The target is a TIGR02444 family protein from Pelagibacterium lacus.

Target sequence: MAMTLWDFALDVYRRPGVSQACLGLQDSAGVDVNVTLYILWRIAVRADQVGPADVEEADAAIAEWRARIVEPLRALRRGLKTGPSPAPNAETATLRGRIQAAEIDAEHIELDTLESLAPPASSGSLPQDEMKSEARKGLELVVRFYAGGALPDTVIGPIATLTEAL

Starting binder sequence: GGRLFESTAKKLGLNAKERRLLGAYIQVLLENDFDENEIEKSLEEARRKAKELVGDDKFDEFFDKYRDDLKQALHVVIAINDR

Every structure and every effect on binding described here is a computer prediction, not a measurement.

## Variant 1: K71E and D82N

In the binder's fourth helix, Lys71 has no steady target contact and Asp82 grazes the target's Leu23. What do K71E and D82N do?

Prediction: The pair is predicted to strengthen binding and becomes the reference. Glu71 and the binder's Asp68 gain salt bridges to target Arg14, while Asn82 only brushes target Gln20 and Leu23. Charge pairing plausibly helps, though neither mutation is tested alone.

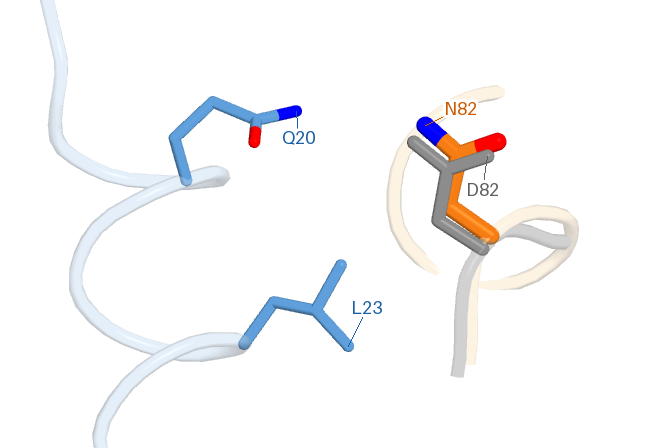
D82N near target Gln20 and Leu23, with the old side chain gray, the new one orange and target residues blue. These views use one predicted model apiece and draw its polar contacts as dashes; the text follows the consensus of the predictions, so the two can differ.

## Variant 2: L30F and E31R

In the binder's second helix, Leu30 rests on target Gly97, Gln100 and Ala101, and Glu31 on Thr94. How do L30F and E31R fare?

Prediction: They are predicted to weaken binding, so the reference stays. Phe30 also reaches target Ile104, but Arg31 hardly meets Thr94. Either the added bulk or the reversed charge could be responsible.

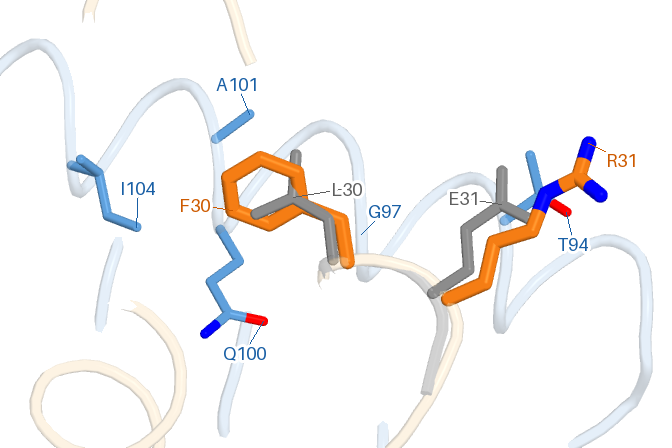
L30F and E31R with target Thr94, Gly97, Gln100, Ala101 and Ile104.

## Variant 3: Q72W and I80R

Binder Gln72 lies against target Leu10 and Arg14, and Ile80 against Glu103, Ile104 and Glu107. What follows from Q72W and I80R?

Prediction: Binding is predicted to weaken greatly, and both are dropped. The binder has no reliable modelled placement, so new contacts cannot be read. Two larger side chains may crowd the fourth helix's binding face.

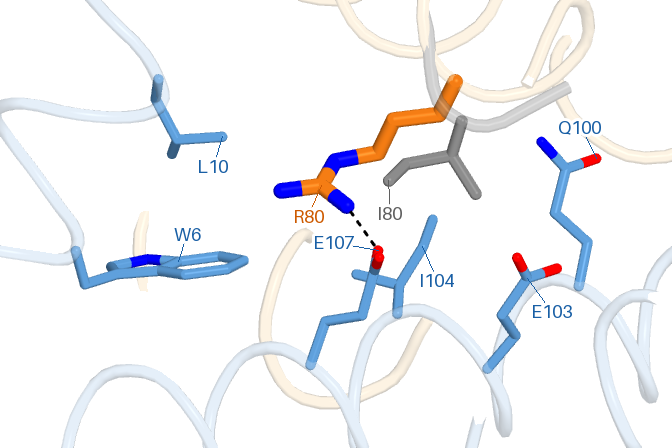
I80R with target Gln100, Glu103, Ile104 and Glu107.

## Variant 4: R83Y

The binder's terminal Arg83 forms a salt bridge with target Glu107, hydrogen-bonds to Tyr13 and lies against Val33 and the like-charged Arg74. What does R83Y do?

Prediction: This mutation is predicted to weaken binding and is not kept. Tyr83 adds contact with target Leu23 but loses the salt bridge, which probably matters more than escaping repulsion from Arg74.

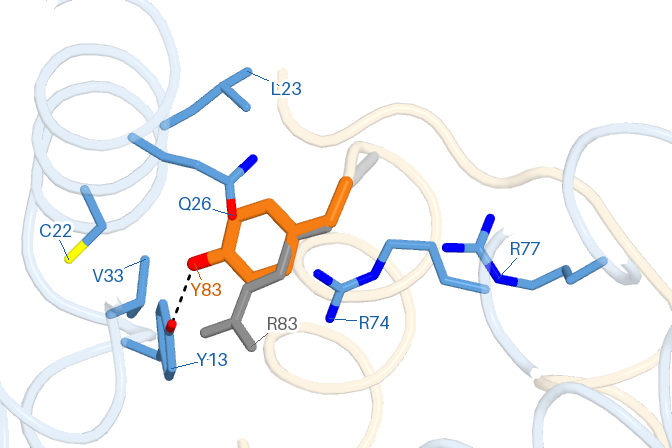
R83Y with target Tyr13, Leu23, Val33 and Arg74.

## Variant 5: I80T

Binder Ile80 touches target Glu103, Ile104 and Glu107, and makes a backbone hydrogen bond with Arg77. What happens with I80T?

Prediction: Threonine is predicted to strengthen binding and joins the reference. It keeps the Arg77 and Ile104 contacts and adds a hydrogen bond to target Gln100. A smaller, polar side chain may suit these largely polar surroundings.

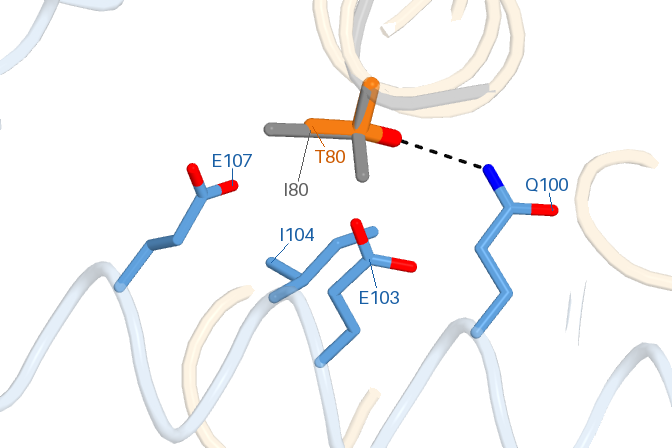
I80T with target Gln100, Glu103, Ile104 and Glu107.

## Variant 6: A46I

Ala46, in the binder's third helix, has no steady target contact. Does A46I matter?

Prediction: The variant is predicted to weaken binding and is set aside. Ile46 makes no lasting contact either, and the interface offers no explanation. The larger side chain might disturb the binder's own packing.

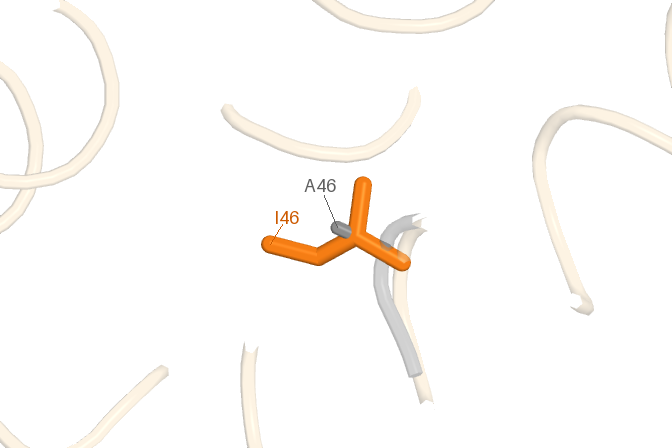
A46I, with no target residue close enough to draw.

## Variant 7: D68E and T80Y

Binder Asp68 holds target Arg14 through a salt bridge and a backbone hydrogen bond, while Thr80 meets Arg77, Gln100 and Ile104. What do D68E and T80Y bring?

Prediction: Together they are predicted to weaken binding, and neither is kept. Glu68 retains only the salt bridge, and binder Glu71 loses its own. Tyr80 reaches target Glu107 but gives up the Gln100 bond. Changes at either site could account for the result.

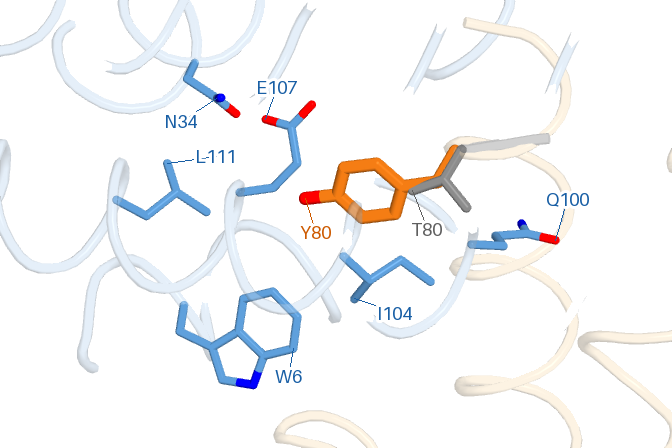
T80Y with target Gln100, Ile104 and Glu107.

## Variant 8: K17R

Lys17, in the binder's second helix, makes no lasting contact with the target. What is the effect of K17R?

Prediction: Binding is predicted to stay about the same, and the reference stands. Arg17 preserves the charge and likewise remains off the interface.

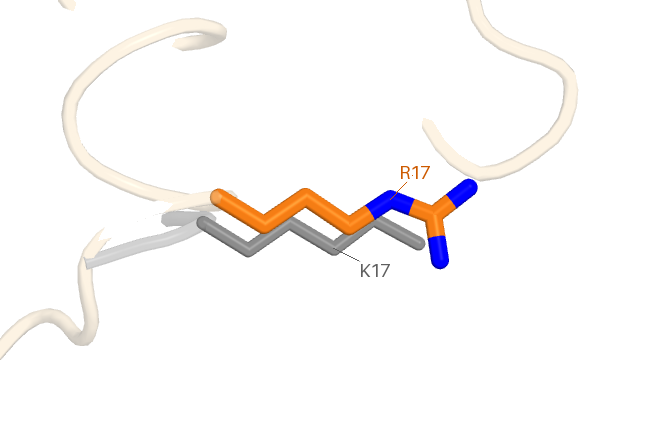
K17R, with no target residue within drawing range.

## Variant 9: N15S

Asn15 sits in a binder loop without steady target contact. How does N15S fare?

Prediction: No appreciable change in binding is expected, and serine is not adopted. One small polar residue replaces another without engaging the target.

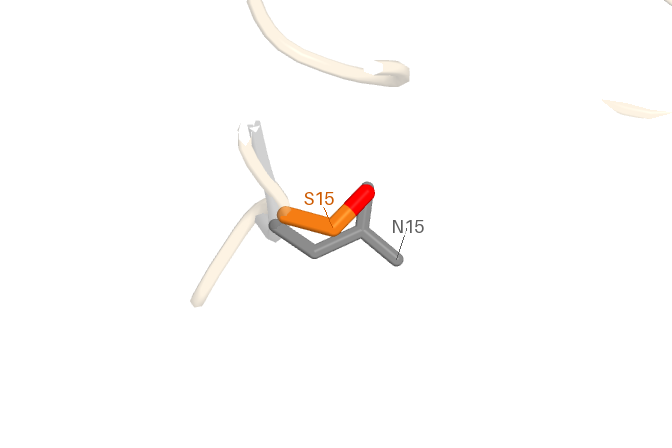
N15S, with no target residue near enough to show.

## Variant 10: G2H and R83Y

Binder Gly2 makes a backbone hydrogen bond with target Asp105, and Arg83 pairs with Glu107. What happens when G2H accompanies R83Y?

Prediction: The combination is predicted to weaken binding sharply and is discarded. His2 keeps the backbone bond. Tyr83 spreads over target Tyr13, Leu23 and Gln26 but again forfeits the salt bridge. That loss probably contributes, although histidine and the changed reference may also matter.

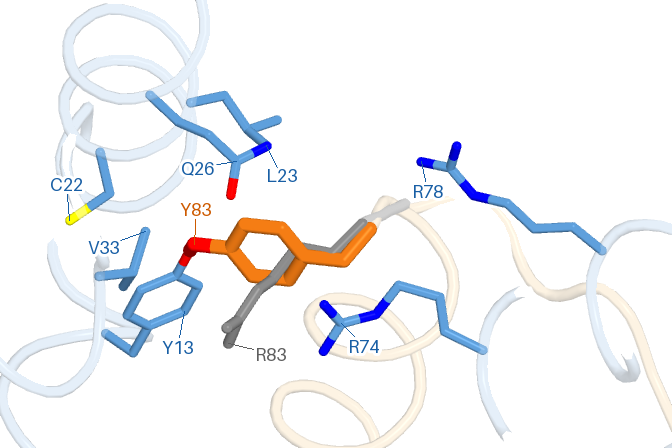
R83Y with target Tyr13, Leu23, Gln26, Val33 and Arg74.

## Variant 11: G1M

The binder's first residue, Gly1, only brushes target Ala101 and Asp105. What does G1M do?

Prediction: Predicted binding is essentially unchanged, so glycine stays. Met1 finds no steady partner, suggesting that this end residue contributes little.

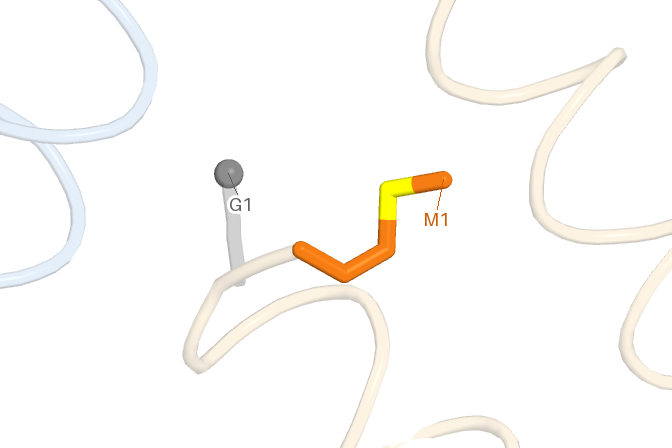
G1M with the old binder laid onto the new pose and no target residue close enough to draw.

## Variant 12: L30I and R83Q

Binder Leu30 covers target Gly97, Gln100 and Ala101, while Arg83 contacts Leu23, Val33, Arg74, Arg78 and Glu107. What comes of L30I and R83Q?

Prediction: These mutations are predicted to weaken binding greatly and are dropped. Ile30 loses Gln100. Gln83 hydrogen-bonds to Arg74 but lets go of Leu23, Val33 and Glu107. Both sites shed contacts, so both may contribute.

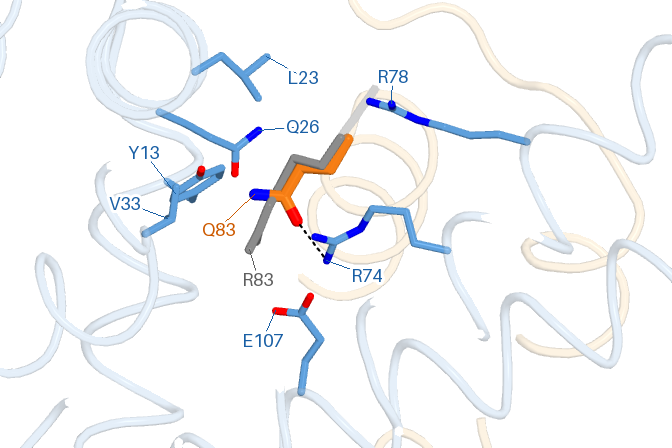
R83Q with target Leu23, Val33, Arg74, Arg78 and Glu107.

## Variant 13: E31T and H75L

Binder Glu31 now just grazes target Thr94, and His75 rests against Arg14. How do E31T and H75L affect binding?

Prediction: The pair is predicted to weaken it, leaving the reference in place. Thr31 skims target Ala93 and Thr94, and Leu75 still meets Arg14. Binder Ser7 and Asp68 lose hydrogen bonds to target Trp6 and Arg14, perhaps through a shift that cannot be traced to either mutation.

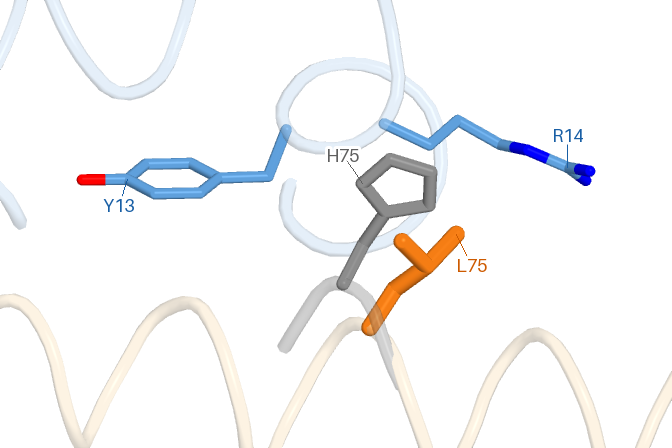
H75L with target Tyr13 and Arg14.

## Variant 14: L30I and Q72S

Binder Leu30 lies on target Gly97, Gln100 and Ala101, and Gln72 touches Leu10 and hydrogen-bonds to its backbone. What about L30I with Q72S?

Prediction: A large weakening of binding is predicted, and neither is retained. Ile30 again loses Gln100. Ser72 keeps Leu10 and hydrogen-bonds to target Arg14, but binder Glu71 loses its salt bridge there. Isoleucine, which branches close to the backbone, is a suspect in both variants containing L30I but is never isolated.

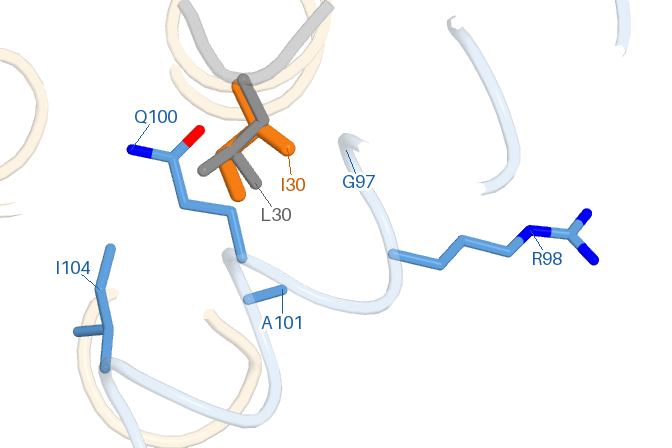
L30I with target Gly97, Gln100, Ala101 and Ile104.

## Variant 15: T8I and Q72R

Thr8, in the binder's first helix, has no steady target contact, while Gln72 engages target Leu10. What do T8I and Q72R do?

Prediction: They are predicted to strengthen binding, and both enter the reference. Arg72 trades Leu10 for a salt bridge with target Asp11 and lies against Arg14 despite their like charges. The bridge is a likely reason, though Ile8, still off the interface, could help indirectly.

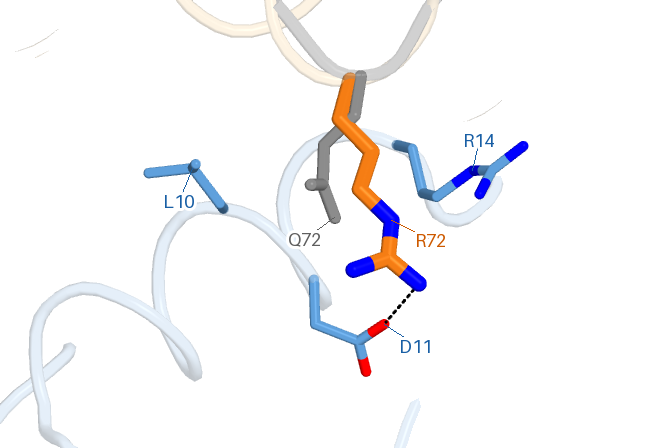
Q72R with target Leu10, Asp11 and Arg14.

## Variant 16: E36A and R72W

Glu36, in a binder loop, hydrogen-bonds to target Ser19 and Gln20, and Arg72 pairs with Asp11. What follows from E36A and R72W?

Prediction: Binding is predicted to weaken substantially, so both are rejected. Ala36 has no steady contact. Trp72 meets target Leu10 and Arg14 but loses Asp11, and binder Asp68 and Glu71 both lose their bridges to Arg14. These combined polar losses probably outweigh the ring's packing.

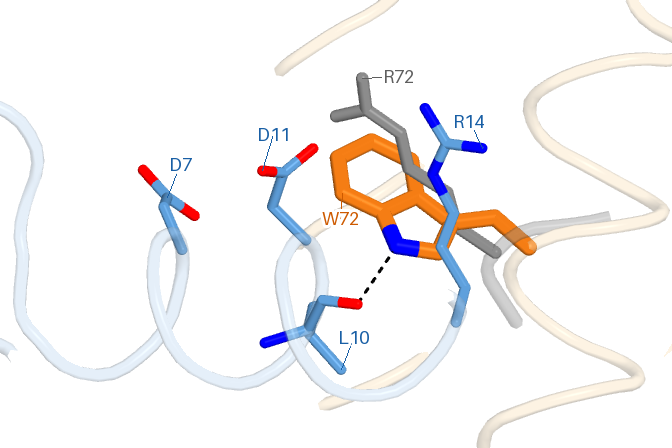
R72W with target Leu10, Asp11 and Arg14.

## Variant 17: R3Q

Binder Arg3 lies along target Asp105, His108 and Ile109 and forms a salt bridge with Asp112. What does R3Q change?

Prediction: Binding is predicted to hold roughly steady, and arginine stays. Gln3 loses Ile109 and Asp112 but keeps His108 and a backbone hydrogen bond with Asp105. The salt bridge seems dispensable.

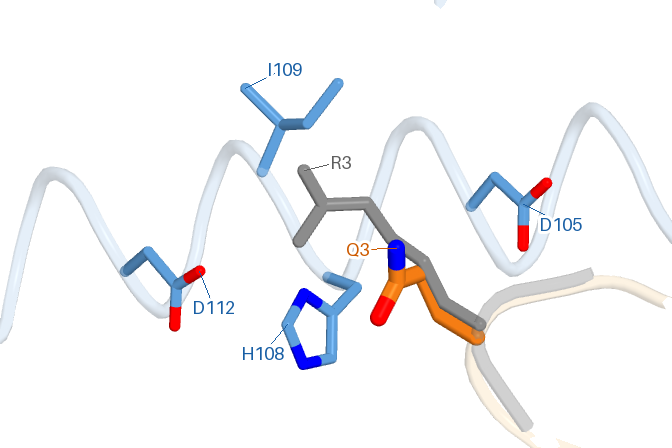
R3Q with target Asp105, His108, Ile109 and Asp112.

## Variant 18: R3H

Binder Arg3 has the same contacts with target Asp105, His108, Ile109 and Asp112. How does R3H compare?

Prediction: It too leaves predicted binding about level and is not adopted. His3 touches target Trp6 and hydrogen-bonds to His108. The backbone bond with Asp105 persists with all three residues, which may explain the tolerance.

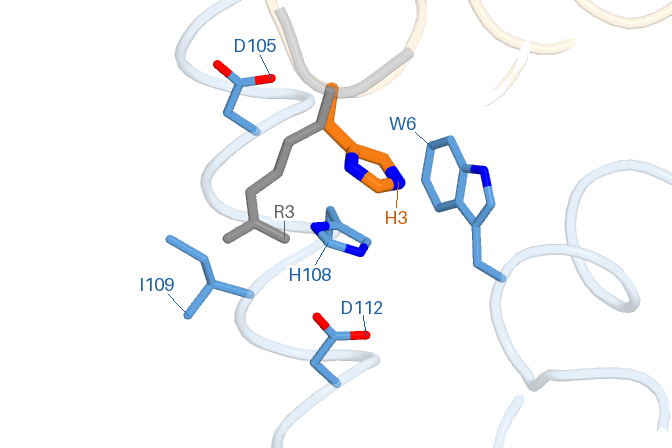
R3H with target Trp6, Asp105, His108, Ile109 and Asp112.

## The resulting design

The best design is variant 15, carrying T8I, K71E, Q72R, I80T and D82N. It is predicted to bind far more strongly than the start, with a confidently modelled interface.

Final binder sequence: GGRLFESIAKKLGLNAKERRLLGAYIQVLLENDFDENEIEKSLEEARRKAKELVGDDKFDEFFDKYRDDLERALHVVIATNNR

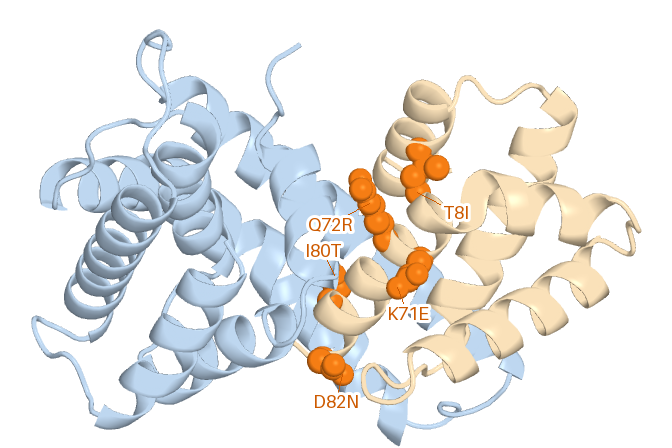
The whole final complex, with the target pale blue, the binder pale orange and side chains that differ from the start as orange spheres.

## What this target wants

The predictions favor an interface carried mainly by the binder's fourth helix and tail, with matched charges: Asp68 and Glu71 around target Arg14, Arg72 opposite Asp11, and Arg83 opposite Glu107. Binder His75, Val76 and Ala79 cover target Leu10, Tyr13 and Arg14.

At binder position 80, they favor small, polar threonine against target Ile104, although its Gln100 hydrogen bond is absent from the final model. Leu30 over target Gly97 to Ala101 and Glu36 beside Ser19 and Gln20 look worth keeping, on evidence from paired mutations only. Binder position 3 tolerates arginine, glutamine or histidine.

The predictions argue against tyrosine at binder position 83 and isoleucine at 46. Less certainly, they disfavor tryptophan at 72, bulky residues at 80, and isoleucine or phenylalanine at 30. Extra packing that costs a charge pair at position 72 or 83 appears to be a poor trade.